# Side-chain swaps in a minibinder against 2-hydroxychromene-2-carboxylate isomerase

The target is 2-hydroxychromene-2-carboxylate isomerase from Alphaproteobacteria.

Target sequence: MPANLDFYFDFISPFGYLASLRVDDLAQKYGRDCRWHSMLLGISVLKVMGLPPLTQIPLKGEYLGVDLKRYLRRHKLTLARSREMGPSNPIAAGRAFHWIDARDPALAKSAAKAILNAYWQQGTDIGSVEAVVTIVEGAGADARALRAGFASGEADRLLRAAVDRSLALGVFGSPFFMIDGEPFFGLEKMELVEEWLASGGW

Starting binder sequence: SNREELEEFLEYLKRLAEENSNSGDKEYTGAIEYMVVLIEAILEILDDDEESQKLYKRVFKLFSELLESGNVYDIFDWVFS

A model of the two together, with the target as the first chain:
């Protein structure tokens, strides 16, 4: 059996969202399954912050804004959110994703796509459990069972375990791709991921 | 505790974001709101073990220095990278 393409993303990452629009089709084109993993930028960044202080990397945030705008313009896309609007808290979405994924990975992927679409294309605040449950119920999830998973602490334990696994694998950002043990970070690396899938690696 | 210190800082940042939402500097306000969300996520997912206490202290130090230095826009490097 060929290895999965593993896709790691944070719900509040605009580059993660843009990758999510293409990653399944990319994997399918080369006969690979794509597994999705909700991760948390807040945790990943802080765990790797043995690097120089942030004050030594000035203006990168401005460049990433320009890069995002360029991608959107080139691909004729718009987003309903900008960095001036402030983000939702991604924890409820991450908890829901991993609770569903433990039971039905295909449904988890559909749920994640619904959450991402609501957040990035409709401007929906995804910061509350009820907002997330409503969205994923529309994608086919069992809302009553999911609420029980939140109340019992199971969804929290599953998200914590998934975050720990992503850190152990060296995932440090969003989007992040893993194929054949080879890591690729960033939306622009999707072209290299495709080259790897087409050639069998190099 | 380091958790309590970070929680107090979080409340300060929330107030700061609210006060500045009326000033018209939307990117400054957005940067503060990203700090708020990152801290909220950290506080919600981490436990009170020794490793988490070190992280709370590190977050407080880094974000307060970002705020004091006027380099709050660097938070976008973390969210968008």
């Amino acid at each position: 059996m060929p290895a999965n393409l593993d896709f790691y993303f944070d719900f509040i990452s605009p580059f993660g969202y843009l990758a999510s629009l293409r990653v399944d089709d990319l994997a399918q084109k080369y006969g690979r399954d794509c597994r999705w993993h909700s991760m948390l930028l807040g945790i990943s960044v802080l765990k790797v912050m043995g690097l120089p202080p942030l004050t030594q990397i000035p203006l990168k945030g401005e460049y990433l804004g320009v890069d995002l705008k360029r991608y959107l313009r080139r691909h004729k896309l718009t987003l309903a959110r900008s960095r001036e609007m402030g983000p939702s808290n991604p924890i409820a979405a991450g908890r829901a994703f991993h609770w569903i994924d433990a039971r039905d990975p295909a449904l988890a992927k559909s749920a994640a796509k619904a959450i991402l679409n609501a957040y990035w294309q409709q401007g929906t605040d995804i910061g509350s459990v009820e907002a997330v449950v409503t969205i994923v119920e529309g994608a086919g999830a069992d809302a009553r069972a999911l609420r029980a998973g939140f109340a019992s602490g199971e969804a929290d334990r599953l998200l914590r375990a998934a975050v720990d696994r992503s850190l152990a694998l060296g995932v440090f950002g969003s989007p992040f791709f893993m194929i054949d043990g080879e890591p690729f970070f960033g939306l622009e690396k999707m072209e290299l991921v495709e080259e790897w899938l087409a050639s069998g690696g190099w | 505790s380091n958790r309590e210190e970070l929680e107090e800082f979080l409340e300060y940042l929330k107030r700061l974001a609210e006060e500045n939402s009326n000033s018209g500097d939307k990117e400054y306000t957005g940067a503060i709101e990203y700090m708020v969300v990152l801290i909220e996520a950290i506080l919600e997912i981490l436990d009170d073990d020794e490793e988490s206490q070190k992280l709370y202290k590190r977050v407080f130090k880094l974000f307060s220095e970002l705020l004091e230095s006027g380099n709050v826009y660097d938070i976008f490097d973390w969210v968008f990278s």

All structures and outcomes here are computed predictions, with nothing measured in a laboratory.

## 1. E40L + E51K + L66I

This variant leaves predicted affinity about level, so the starting design remains the parent, the best design so far. Binder position 40 only grazes target Asn89 with either side chain, and position 51 makes no lasting contact. In helix 3, Ile66 newly meets target Leu54, without evident net benefit.

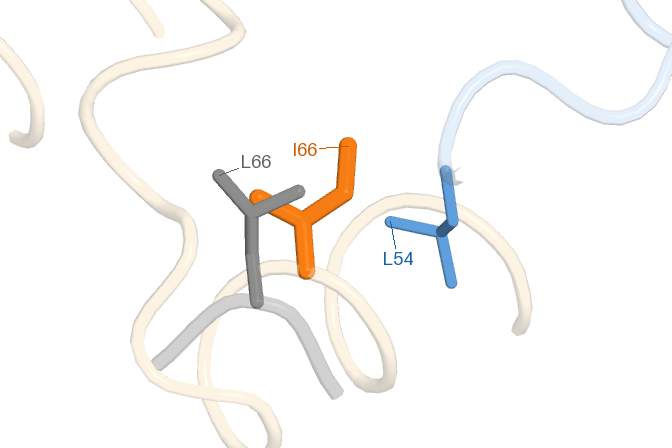
L66I beside target Leu54, with the old side chain gray, the new one orange and target residues blue. Throughout, dashed lines are the polar contacts of just the one model drawn; the text follows the consensus of the predictions, so the two can differ.

## 2. V59F + L66E + W78S

Predicted affinity falls sharply, and the swaps are dropped. No reliable bound structure emerges, leaving only the old contacts as clues. The parent's Val59 rests on target Leu46, and its Trp78 covers target Val45, Met49 and Leu54. Phenylalanine may crowd this greasy surface while serine leaves it bare.

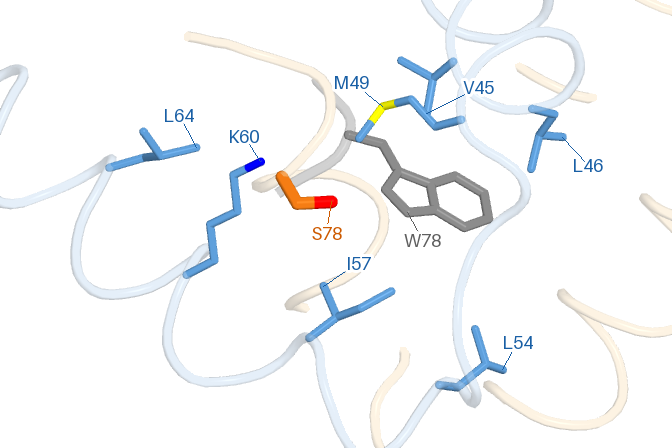
W78S with target Val45, Leu46, Met49 and Leu54.

## 3. Y34I + D77P + W78Y

The variant is predicted to bind more weakly and is discarded. Binder Ile34 keeps target Pro87 but loses Arg83. In helix 4, Pro77 gives up aspartate's hydrogen bond to the target's Gly61 backbone and may strain the helix. Tyr78 retains target Val45, trading Met49 and Leu54 for Leu51, Pro52 and Ile57. No single swap can be blamed.

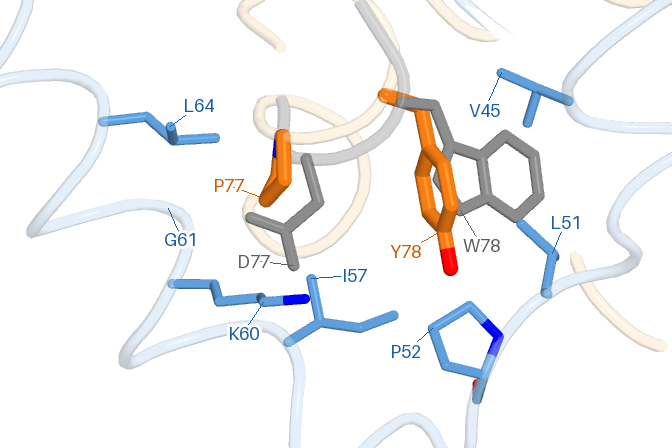
W78Y and D77P with target Val45, Leu51, Pro52, Ile57 and Gly61.

## 4. L55M + F76L + D77P

Predicted affinity falls, and the parent stays. Binder Met55 keeps target Leu46 and adds Lys47, but Leu76 only brushes target Arg83, which phenylalanine lay against. Pro77 again lacks the hydrogen bond to target Gly61. Its presence in both this variant and the previous one makes proline a suspect, though it is not tested alone.

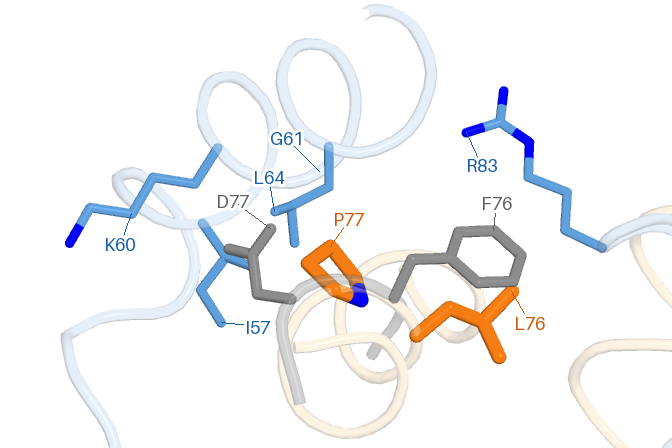
D77P and F76L with target Ile57, Lys60, Gly61 and Arg83.

## 5. F80Y

Predicted binding is essentially unchanged, and the swap is not kept. The binder's ring, in helix 4, stays on target Pro14 and exchanges Phe15 for Leu68 and Arg83. Binder Glu27 meanwhile loses its salt bridge to that arginine, so gains and losses may cancel.

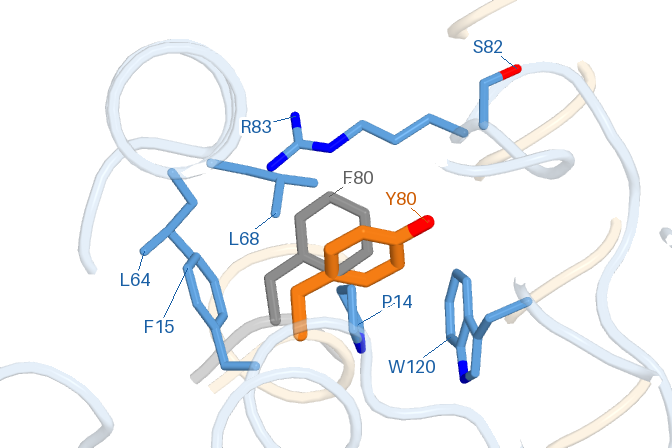
F80Y with target Pro14, Phe15, Leu68 and Arg83.

## 6. W78G

With this swap the binder is predicted to bind more weakly, so tryptophan stays. Glycine scarcely reaches target Val45 and leaves Met49 and Leu54 altogether. This single change suggests that a large side chain at binder position 78 supplies useful packing, although glycine may also loosen helix 4.

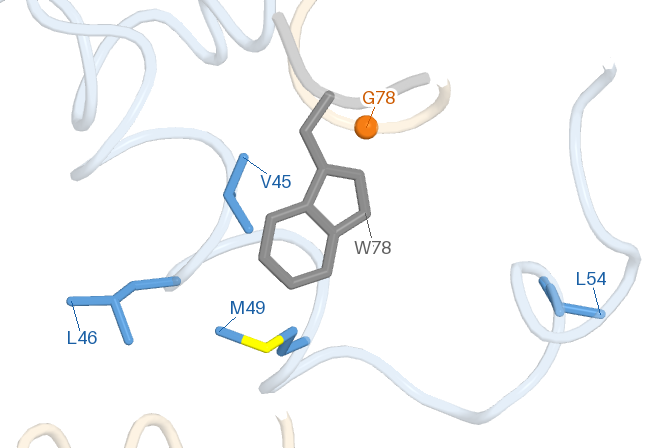
W78G with target Val45, Met49 and Leu54.

## 7. E27K + L38K + E51F

A steep fall in predicted affinity rules this variant out. No dependable complex is modelled. In the parent's helix 2, Glu27 pairs with target Arg83, which lysine could repel, although target Glu84 is also close. Leu38 sits against target Gly42, where lysine might bury a charge. Binder Glu51 has no persistent contact to lose.

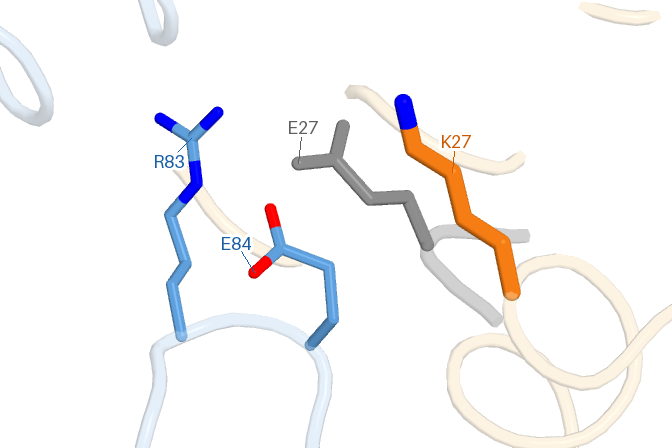
E27K with target Arg83 and Glu84.

## 8. A41N

Predicted affinity rises, and this variant becomes the parent. In helix 2, binder Asn41 lies against target Ile91 just as alanine does, so the contacts do not explain the gain. The larger, polar amide may simply suit this spot better.

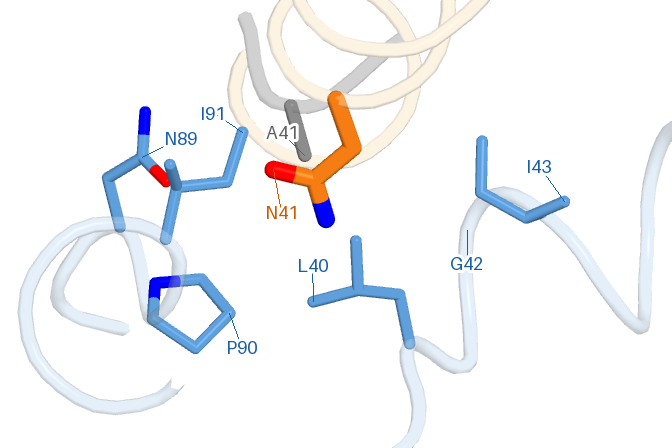
A41N with target Asn89, Pro90 and Ile91.

## 9. I45V

The variant is predicted to bind about as tightly as the parent, which is retained. At the end of helix 2, binder Val45 keeps target Leu40 and Ile43 and the backbone hydrogen bond to Arg160. It no longer packs against target Ile91 or Arg160, but a smaller branched hydrophobe seems sufficient.

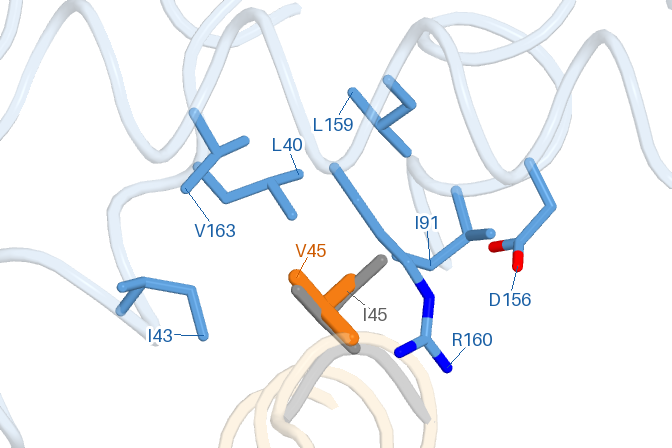
I45V with target Leu40, Ile43, Ile91 and Arg160.

## 10. E65S

Predicted affinity holds steady, and the swap is left behind. Neither side chain at this helix 3 position stays in touch with the target, which probably explains why removing the charge matters little.

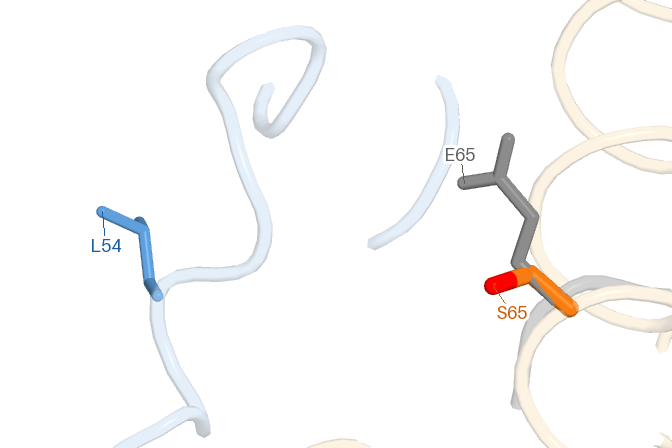
E65S with target Leu54.

## 11. I45N + L62I + D74N

This variant is predicted to bind far more weakly and is rejected. Binder Asn45 keeps target Ile43 and its backbone bond to Arg160, but loses packing against Leu40, Ile91 and Arg160. Binder positions 62 and 74 have at most glancing contacts before and after. Since valine is tolerated at 45, a polar group in this hydrophobic site is the likeliest cause, though unproven.

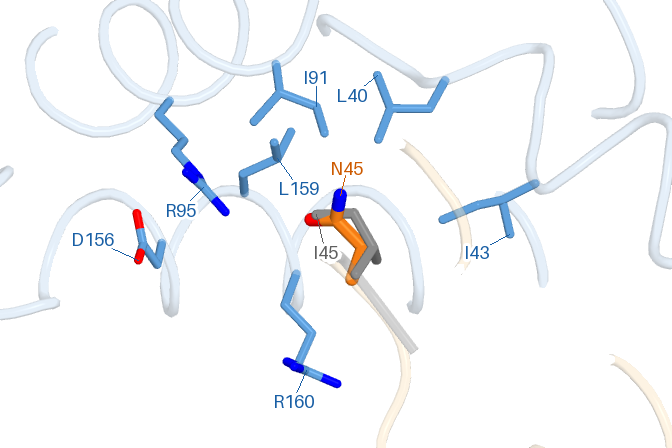
I45N with target Leu40, Ile43, Ile91 and Arg160.

## 12. L55M + D74Q + F80P

Predicted affinity barely moves, so the parent is unchanged. Binder Met55 adds target Lys47, and Gln74 hydrogen-bonds to the target backbone at Pro53 and Gln56. Binder Pro80 moves from target Pro14 and Phe15 to Leu41, Met49 and Gly173; so near the chain's end, proline may disturb little. The loss of binder Glu27's salt bridge to target Arg83 could offset the gains.

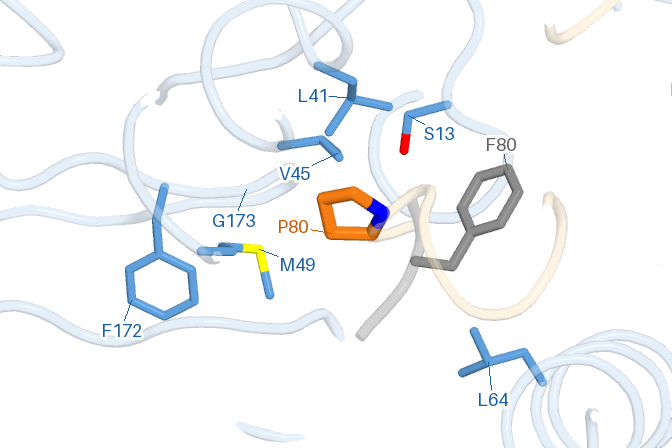
F80P with target Leu41, Met49 and Gly173.

## 13. L38Y

There is no real change in predicted affinity, and leucine stays. Binder Tyr38 extends beyond target Gly42 to Leu41, Val45 and Leu46. The site evidently has room for a ring, but wider contact need not mean tighter predicted binding.

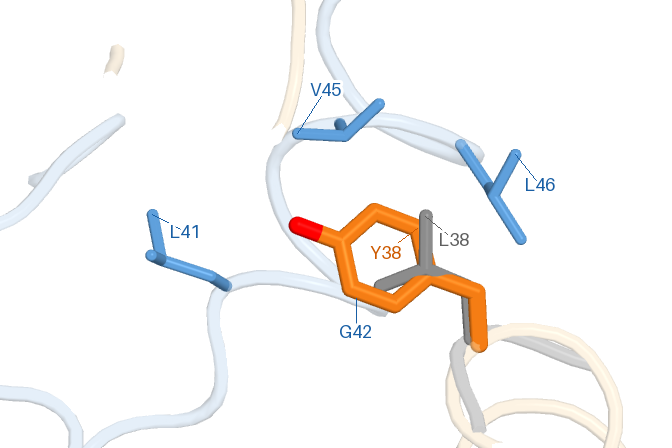
L38Y with target Leu41, Gly42, Val45 and Leu46.

## 14. G30A + F76L + W78Y

The variant is predicted to bind more tightly and becomes the parent. In helix 2, Ala30 packs against target Glu84 and Met85, where glycine offered only a light touch. Binder Leu76 keeps target Arg83. Replacing a tryptophan that rests on target Val45 and Pro53, Tyr78 packs against Leu41 and Val45 and hydrogen-bonds to Ser44 and the backbones of Leu41, Val45 and Phe172.

These bonds plausibly help, but the credit is shared. F76L and W78Y each appeared earlier in variants with lower predicted affinity, both containing Pro77, so context seems to matter.

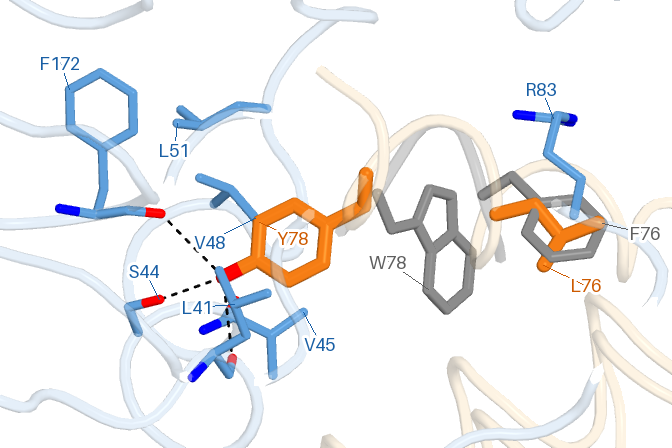
W78Y and F76L with target Leu41, Ser44, Val45, Arg83 and Phe172.

## 15. N71D

Predicted affinity falls, and asparagine is retained. Neither residue at this helix 4 position has a lasting target contact, so the effect appears indirect. The binder shifts: its Glu33 loses a hydrogen bond to the target's Gly86 backbone, while Tyr34 and Leu38 leave target Ile12 and Leu41. The contacts do not reveal why the added charge moves it.

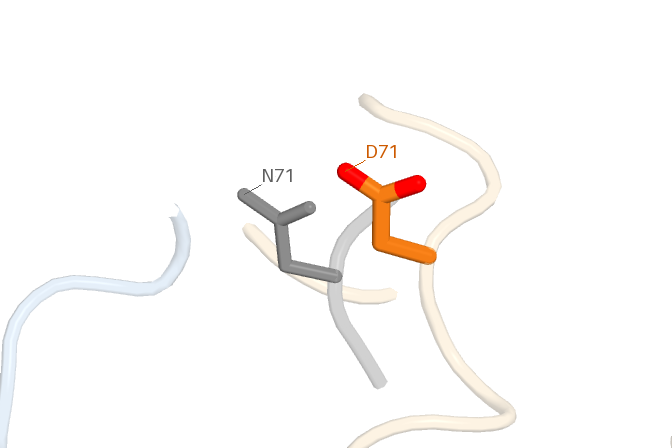
N71D, with no target residue near enough to draw.

## What this target wants from a binder

The best design is variant 14, carrying G30A + A41N + F76L + W78Y. It is predicted to bind far more tightly than the starting design, through a confidently modelled interface.

Final binder sequence: SNREELEEFLEYLKRLAEENSNSGDKEYTAAIEYMVVLIENILEILDDDEESQKLYKRVFKLFSELLESGNVYDILDYVFS

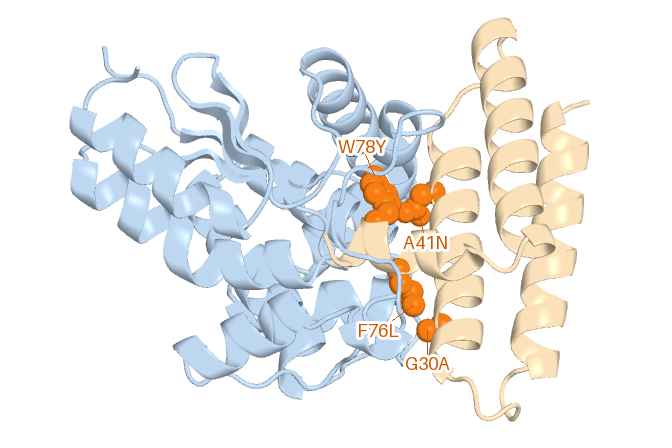
The final complex, with the target pale blue, the binder pale orange and side chains that differ from the start as orange spheres.

Along binder helix 2, the predictions favor alanine at 30 against target Glu84 and Met85, and asparagine at 41, which in the final model hydrogen-bonds to target Asn89. Position 45 suits isoleucine or valine against target Leu40 and Ile43, and position 38 accepts leucine or tyrosine over target Gly42. Binder Glu27, Glu44 and Asp47 pair with target Arg83, Arg95 and Arg160, respectively, though none is tested alone.

In helix 4, the predictions favor a large aromatic at 78 against target Val45, with tyrosine adding hydrogen bonds in the best design. Binder Leu76 and Asp77 both meet target Arg83, while position 80 is more forgiving.

The predictions argue against glycine at binder position 78 and aspartate at 71. Less certainly, because these come from combined swaps, they discourage serine at 78, proline at 77, asparagine at 45, phenylalanine at 59, and lysine at 27 or 38.